# Editing a minibinder against a mycothiol-dependent enzyme

The target was an Actinomycetes enzyme of the mycothiol-dependent maleylpyruvate isomerase family; the sequence may cover just one domain.

Target sequence: MHLAEVYHASRTRLMEQAANLTEAQQSAQVPATPLWTVADVYRHLTGVASDVLTGRLEGRGTPEWTAVQVASRAELGLAEVCAEWDQIAPKLEQLIHDSGFEMARACFDVWAHEQDVADALGGEGDRSDPAIPTLVASLLAMLRGNWAAHPDLPTVELVVDGDSHRYGEGEPELTLRSSGYEFVRMIISRRSKEQMLAADWTGASPSRIFDALCVFPLPEDHLADVPGDARGWARD

Starting 72-residue minibinder: MTLFEKVKAVMKNDKAEFYKLYKEYIKQKGGVDIEEFRDIISEYTGDDDYFSLEELEENYPDYFGVLMALQL

Predicted complex (target, then binder):
Amino acid sequence: MHLAEVYHASRTRLMEQAANLTEAQQSAQVPATPLWTVADVYRHLTGVASDVLTGRLEGRGTPEWTAVQVASRAELGLAEVCAEWDQIAPKLEQLIHDSGFEMARACFDVWAHEQDVADALGGEGDRSDPAIPTLVASLLAMLRGNWAAHPDLPTVELVVDGDSHRYGEGEPELTLRSSGYEFVRMIISRRSKEQMLAADWTGASPSRIFDALCVFPLPEDHLADVPGDARGWARD
Amino acid sequence: MTLFEKVKAVMKNDKAEFYKLYKEYIKQKGGVDIEEFRDIISEYTGDDDYFSLEELEENYPDYFGVLMALQL
């Protein structure tokens, strides 16, 4: 699956969901982004699309950059926000198709926030989403770069959906085993440090590699989108 | 030397310093320019051929990985 198709699929599901949200659901706080309501997540996603297409990229990815996206659309209802997103998104999706490397963050952003909204509304993400292998492959490439740039890191083995990937030289000092879904959620920093430590590690403690492994600082609180006893790696 | 010139000077032999300097550079610029990145690779490798992102991943996986890390 191409990254443009990942973005399009997540946006399509989110927009269809938005058409059926009650006012209470639109106002629900999102645990993964606690400063935002569900509606604010839609404002942010629309704002990313607009800012990328118009070239407003100074400070891209910072809280200040995203806060402007939300604040600029604070007066808009969810239907108006989704109308803007629907109007501009085909151009962004074509841009992702043509230069997906440059737009990989936007694809992860929309997919991650789809999961965040599902959690906020008491649901679970689709563990069989055909996007997952594409997202996993992108993160595996990122981690190759991180280990190449930091030769002092311990050698690690990552077993994702049974497929082994090694980073570093020589024998692995530690091994992670994970499903593709849980792997993506962990690496995009949607698991707390406690949840990360509780994952299926063998060997040395993983604490030292979290900064190289995870895209953002780890959250302090557990996210509810991890299944209870049936959940893959988190047993908290 | 410009920050861009410093980035190119370290790329071949110091991936950690490349990552650090290129991250600073793209922060100033507001993001990654894929055509510019292809020019950096071409100058470093001496490869005059235009290549796709797929070819970059196949032939220069460490550089592709560093660039992916900077994107995410």
């Amino acid at each position: 699956m191409h990254l443009a198709e990942v973005y399009h699929a997540s946006r399509t599901r989110l927009m269809e969901q938005a058409a059926n949200l009650t006012e209470a659901q639109q106002s629900a706080q999102v645990p993964a982004t606690p400063l935002w309501t569900v509606a604010d997540v839609y404002r942010h996603l629309t704002g990313v699309a607009s800012d990328v297409l118009t070239g407003r990229l100074e400070g891209r990815g910072t809280p200040e950059w995203t806060a402007v996206q939300v604040a600029s659309r604070a007066e808009l209802g969810l239907a108006e926000v989704c109308a803007e997103w629907d109007q501009i998104a085909p151009k962004l999706e074509q841009l992702i198709h043509d230069s997906g490397f440059e737009m990989a963050r936007a694809c992860f952003d929309v997919w991650a926030h789809e999961q965040d909204v599902a959690d906020a509304l008491g649901g679970e993400g689709d563990r069989s989403d055909p996007a997952i292998p594409t997202l996993v492959a992108s993160l595996l490439a990122m981690l190759r770069g991180n280990w190449a740039a930091h030769p002092d890191l311990p050698t690690v083995e990552l077993v994702v959906d049974g497929d082994s990937h090694r980073y570093g030289e020589g024998e692995p000092e530690l091994t992670l085993r994970s499903s593709g879904y849980e792997f993506v959620r962990m690496i995009i920093s949607r698991r707390s440090k406690e949840q990360m430590l509780a994952a299926d590690w063998t060997g040395a403690s993983p604490s030292r590699i979290f900064d190289a492994l995870c895209v953002f600082p780890l959250p302090e609180d557990h996210l509810a989108d991890v299944p209870g006893d049936a959940r893959g790696w988190a047993r908290d | 030397m410009t920050l861009f010139e410093k980035v190119k000077a370290v790329m071949k032999n110091d991936k950690a310093e490349f990552y650090k300097l290129y991250k600073e550079y793209i922060k100033q610029k507001g993001g990654v320019d894929i055509e510019e990145f292809r020019d950096i690779i071409s100058e470093y490798t001496g490869d005059d051929d235009y290549f796709s992102l797929e070819e970059l991943e196949e032939n220069y996986p460490d550089y592709f990985g560093v660039l992916m890390a900077l994107q995410l």

The site was mostly helical and spanned two stretches of the target. One carried the aromatic F101 and F108 and the charged E102 and R105. The other, from S138 to P151, set M142 and R144 among small residues such as A141, G145, A148 and A149. The starting binder met this surface mainly through its fifth helix.

All structures, and all judgments of whether binding rose, fell or held steady, were computed rather than measured. Each variant was built on the best design so far, called the template, and every edited residue belonged to the binder.

## Variant 1: A16G, V32A, L67A, L72V

Binder L67 rested against target F101, and the terminal L72 against A104, F108 and M142. A16 and V32 only grazed target A149 and E102, respectively. With all four edits, predicted binding diminished. No reliable pose emerged. Shortening both leucines may have removed useful hydrophobic packing, but no edit was tested alone.

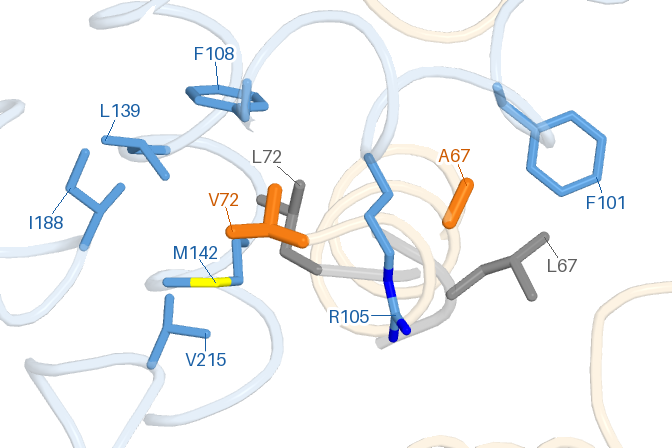
L72V and L67A near target F101, F108 and M142, with old side chains gray, new ones orange and target residues blue. Only one of the repeated predictions is pictured each time, with dashes for its possible hydrogen bonds; some don't hold up in repeat predictions, and the text doesn't count them.

## Variant 2: P61V

P61, in helix 5, lay against target R144. With valine there, the interaction was predicted to be disfavoured. The binder could not be placed with confidence. Proline restricts the backbone, so it may have helped shape this end of the helix.

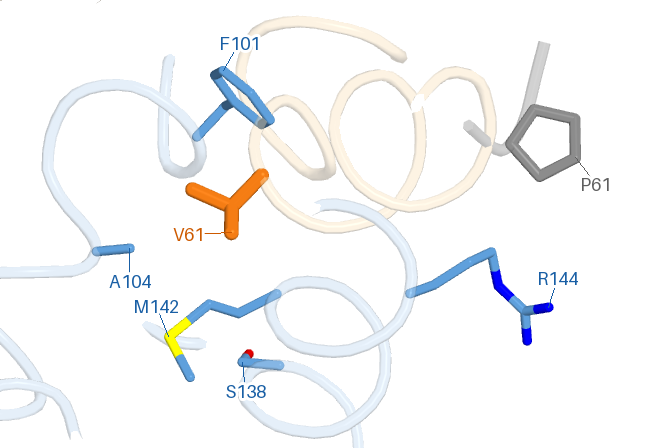
P61V laid onto the earlier design's pose, with target S138, M142 and R144.

## Variant 3: V32A, F64N, L67A, Q71E

F64, L67 and Q71 all met target F101 from helix 5, with F64 also reaching A141 and Q71 reaching E102. Loop residue V32 brushed E102. Modelled binding was worse than the template's, and the pose was uncertain. Smaller or more polar residues probably covered F101 poorly, and the new glutamate may have repelled E102.

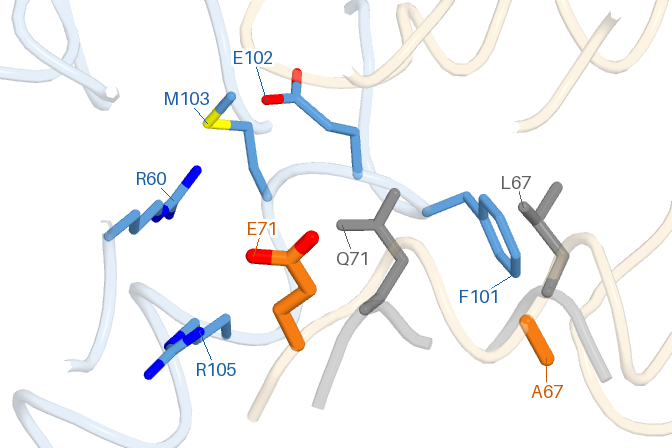
Q71E and L67A with target F101, E102 and R105.

## Variant 4: Q71L

Q71, at the end of helix 5, touched target F101 and E102. Leucine enhanced predicted binding, and this variant became the template.

L71 lay against E102 and made a backbone hydrogen bond with target R105, while binder I34 lost contact with F101 and A69 with M142. Leucine's side chain cannot form hydrogen bonds, so it may have helped by settling the helix end near R105.

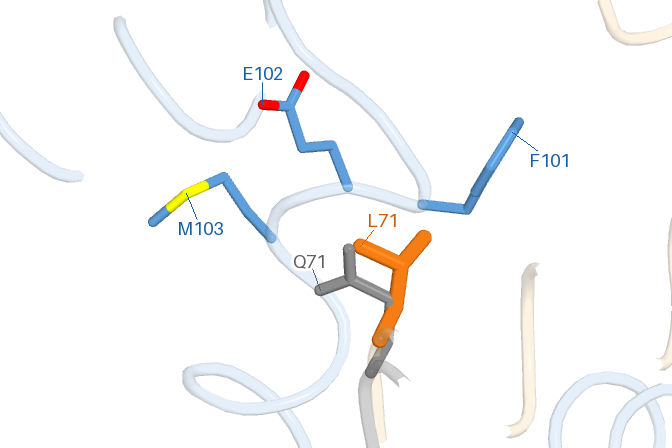
Q71L with target F101, E102 and M103.

## Variant 5: D62M, F64M

In helix 5, D62 contacted target A148, and F64 contacted F101 and A141. With methionine at both positions, the computed interaction was strongly disfavoured. There was no dependable pose to inspect. Losing a rigid ring beside F101, or a negative charge near R144, could each have contributed.

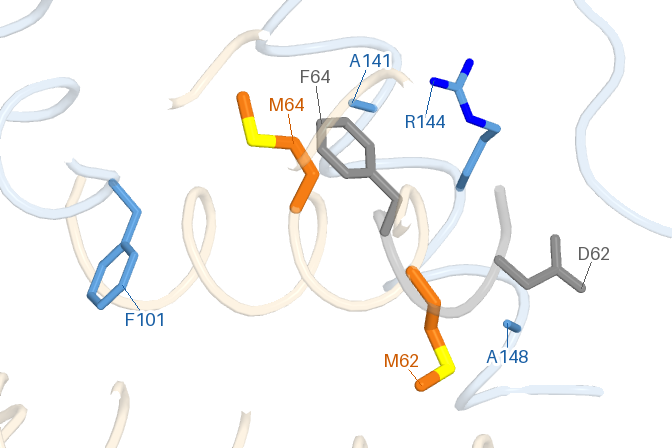
D62M and F64M with target F101, A141, R144 and A148.

## Variant 6: K15I

K15, in helix 2, leaned on target A148. Predicted binding after K15I was better than the template's, and the edit was kept.

I15 retained that contact, and a nonpolar side chain plausibly suited alanine's methyl group better than lysine had. Elsewhere, binder A16 gained packing with target A149, D62 formed a salt bridge with R144, and L71 lost its hydrogen bond to R105.

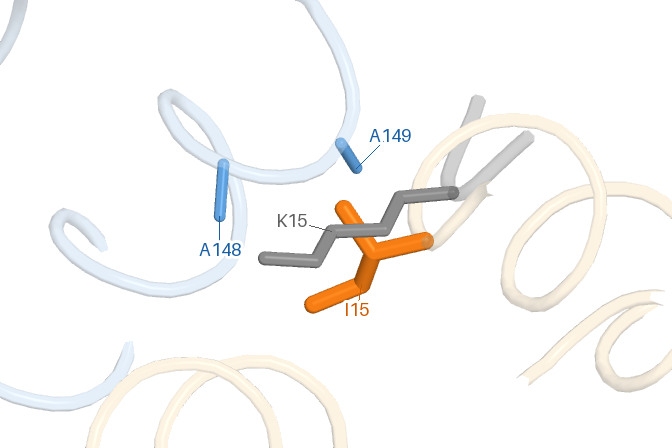
K15I with target A148 and A149.

## Variant 7: I34S, L53I, V66I, M68I

I34 in helix 3 touched target E102, and L53 in helix 4 touched F101. In helix 5, V66 covered target G145, while M68 spanned F101, S138, A141 and M142. Together the edits enhanced modelled binding, and all four were carried forward.

S34 added a hydrogen bond to its contact with E102, and binder R38 gained a salt bridge to the same glutamate. I53 and I66 kept their partners, while I68 narrowed to F101 and M142. Polar partners for E102 were a plausible source of the gain, though no edit was isolated.

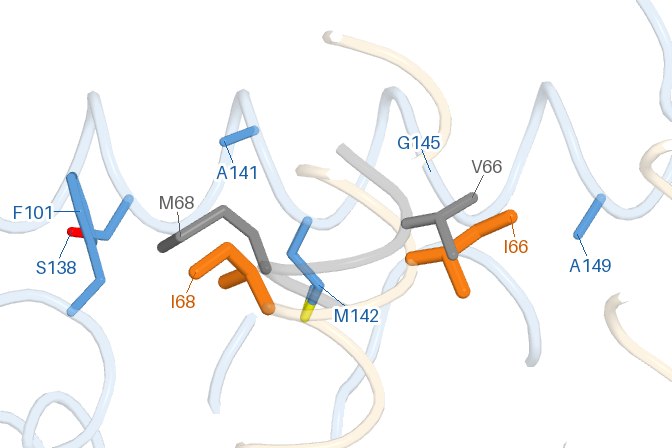
M68I and V66I with target F101, M142 and G145.

## Variant 8: M11A, A16P

M11, in helix 1, had no consistent target contact, and A16, in helix 2, by now lay against target P151. Under this pair of edits the interaction was predicted to be favoured, so both entered the template.

P16 met both A149 and P151, while A11 stayed off the interface. The proline ring may have fitted this nonpolar patch more fully, although an indirect effect of M11A remained possible.

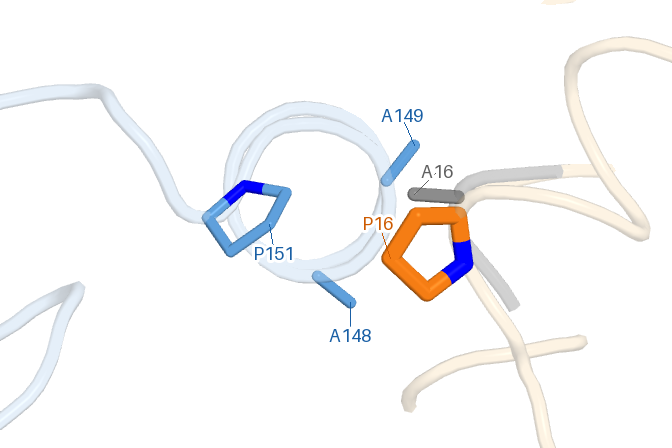
A16P with target A148, A149 and P151.

## Variant 9: D33S, S42A

Neither loop residue D33 nor S42 in helix 3 touched the target consistently. Computed binding after the edits was far worse than the template's.

S33 grazed target E102 and A42 made no lasting contact. E102 lost its packing with binder S34 and its salt bridge with R38. Binder I15 moved from target A148 to A149, Y19 hydrogen-bonded to N146, and A69 met M142. D33 may have stabilised the start of helix 3, but the contacts did not clearly explain so large a drop.

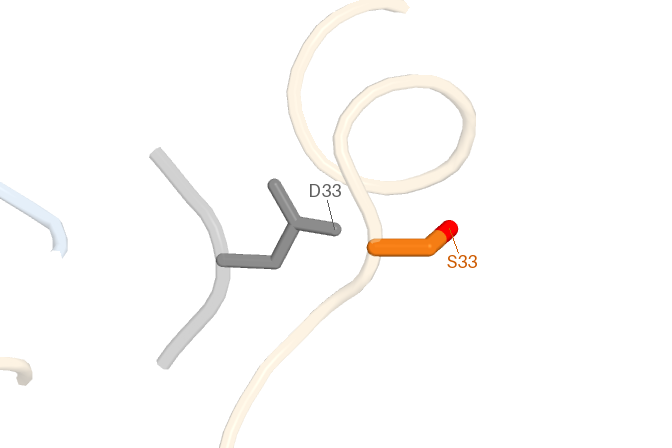
D33S, with the old binder laid onto the new pose and no target residue close enough to draw.

## Variant 10: D48E

D48 sat in a loop without a regular target partner. Glutamate preserved predicted binding, and the template stayed as it was. E48 also lacked a partner, so a longer side chain of the same charge probably mattered little.

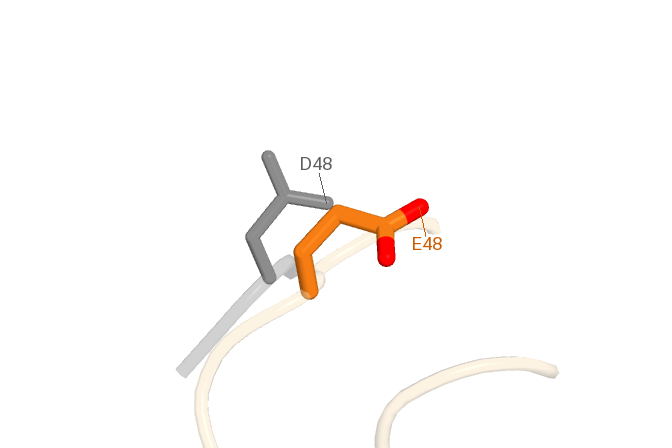
D48E, with the old binder laid onto the new pose and no target residue in drawing range.

## Variant 11: D62A, I66H

D62 formed a salt bridge with target R144 and touched A148, while I66 covered G145. Under these edits the modelled interaction was heavily disfavoured, and no trustworthy pose was found. Alanine removed the charge that paired with R144, and histidine's polar ring may have fitted poorly over the glycine. Either could have caused the loss.

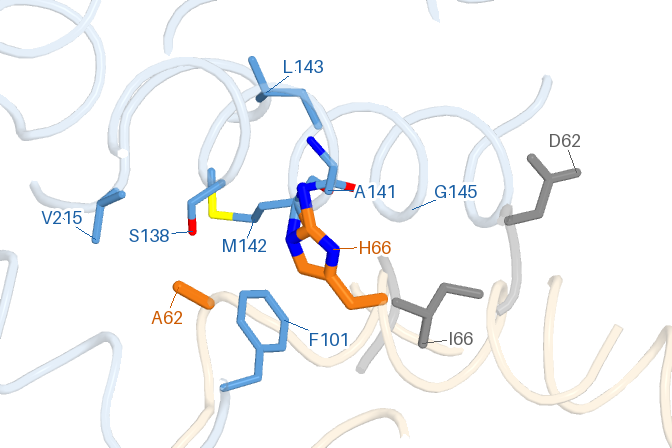
I66H and D62A with target A141, M142 and G145.

## Variant 12: L56I, L67Y

In this template, neither L56 in helix 4 nor L67 in helix 5 held a stable target contact. Predicted binding was on par with the template's, and the edits were not kept.

I56 stayed off the interface. Binder Y67 and L71 reached target F101, A69 met M142, and S34 gained a backbone hydrogen bond with E102. Loss of the salt bridge between R38 and E102 may have offset these gains.

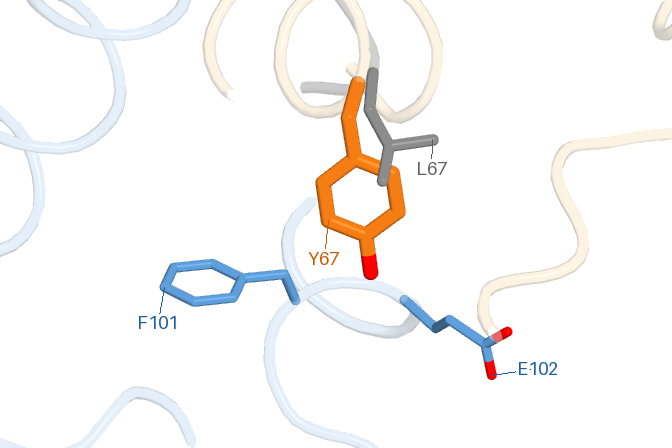
L67Y with target F101 and E102.

## Variant 13: S42A, T45A

S42 and T45, both in helix 3, made no persistent target contact. Two alanines preserved computed binding, and the template was unchanged. Neither alanine engaged the target. Tolerance of S42A here pointed to D33S as the likelier problem in variant 9.

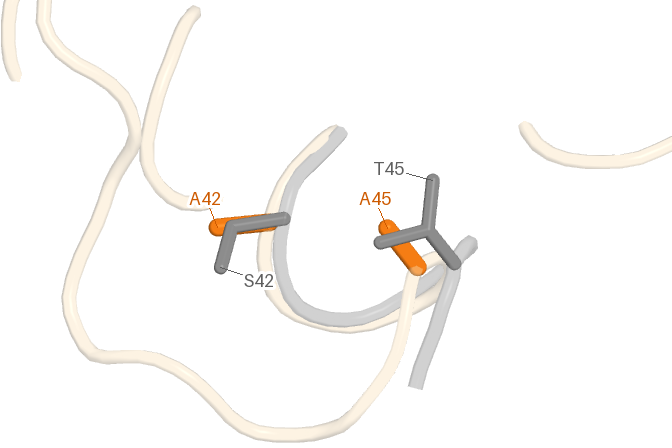
S42A and T45A, with no target residue near enough to show.

## Variant 14: I66T, L72W

I66 covered target G145. L72 nestled among target A104, R105, F108 and M142, with a backbone hydrogen bond to R105. With both edits, the interaction was predicted to be strongly disfavoured.

T66 only skimmed G145. W72 kept most of leucine's contacts, including the hydrogen bond, but traded A104 for V215. Binder L71 gained F101, and R38 lost its salt bridge to E102. Threonine may have been too small or polar, or tryptophan too bulky to sit as leucine had.

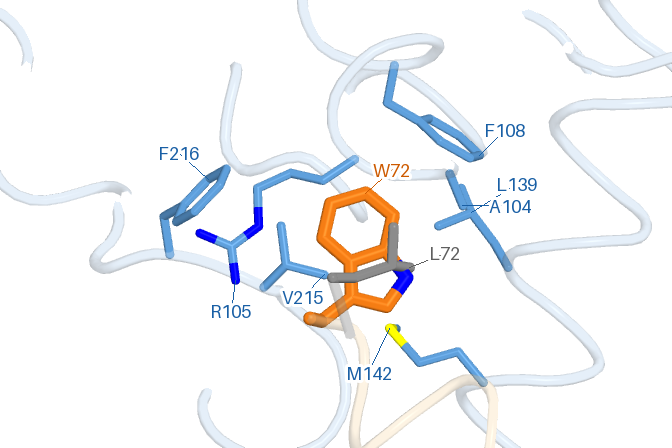
L72W with target A104, R105, F108, M142 and V215.

## Variant 15: S34H, G65M

S34 touched and hydrogen-bonded to target E102, while G65, in helix 5, lay just within reach of A141, M142 and G145. Modelled binding after the edits was far worse than the template's. The pose was unresolved. Methionine may have crowded the facing helix, and histidine may have disturbed the pairing with E102.

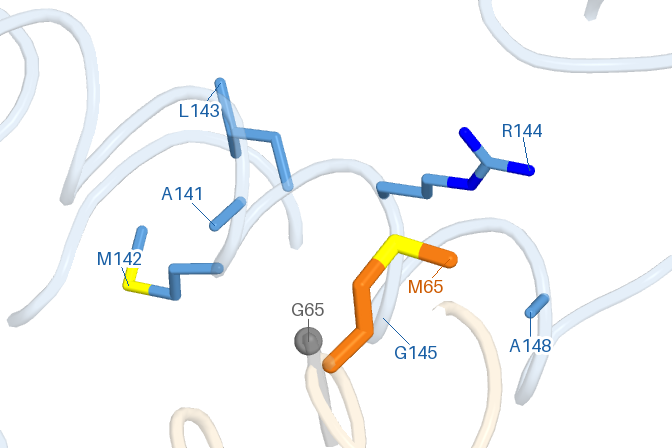
G65M laid onto the earlier design's pose, with target A141, M142 and G145.

## Variant 16: G65Y

G65, lightly touching target A141, M142 and G145, was edited alone. Tyrosine greatly diminished predicted binding.

Y65 pressed against A141 and R144, and the pose shifted. Binder I15 lost A148, P61 lost R144, and D62 lost its salt bridge. As with methionine, the likely cause was bulk where the two helices needed to approach closely.

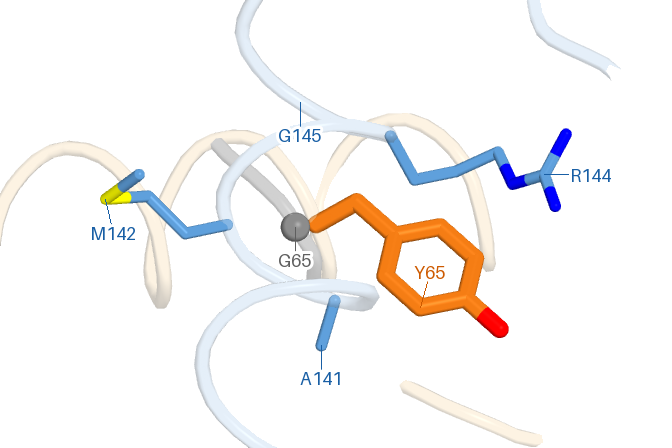
G65Y with target A141, M142, R144 and G145.

## The resulting design

Variant 8 was the best overall, carrying M11A, K15I, A16P, I34S, L53I, V66I, M68I and Q71L. Its predicted binding was far better than the starting design's, and its interface was modelled with confidence.

Final sequence: MTLFEKVKAVAKNDIPEFYKLYKEYIKQKGGVDSEEFRDIISEYTGDDDYFSIEELEENYPDYFGILIALLL

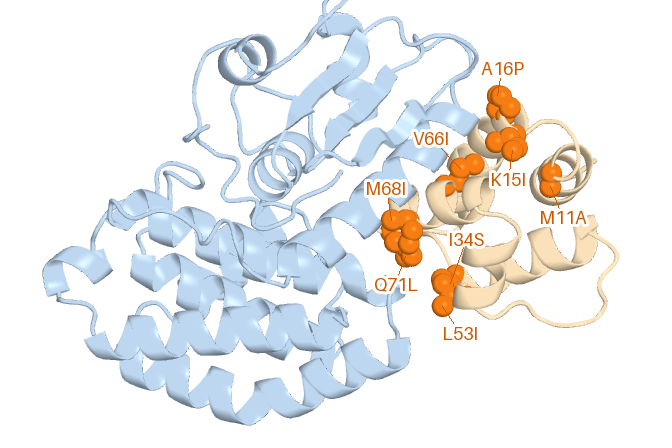
The whole final complex, with the target pale blue, the binder pale orange and side chains that differ from the start as orange spheres.

## What this target wants from a binder

The predictions favoured a hydrophobic face on binder helix 5: F64 against target F101 and A141, I66 over G145, and I68 against F101 and M142. At the chain's end, L71 lay against target E102 and L72 among A104, R105, F108 and M142. Both made backbone hydrogen bonds with R105 in the final model.

Around this core, they favoured complementary partners for the target's charges: binder S34 and R38 for E102, and an acidic D62, beside P61, for R144. Nonpolar I15 and P16, together with Y19, covered the target's edge from A148 to P151.

The predictions argued against bulk at binder position 65 and valine in place of P61. Evidence from combined edits, and therefore less certain, also discouraged replacing D33, D62 or F64, putting polar residues at 66, or changing L72 to valine or tryptophan. Extra contacts alone did not ensure better predicted binding; the favoured designs appeared to combine close packing with intact charge pairs.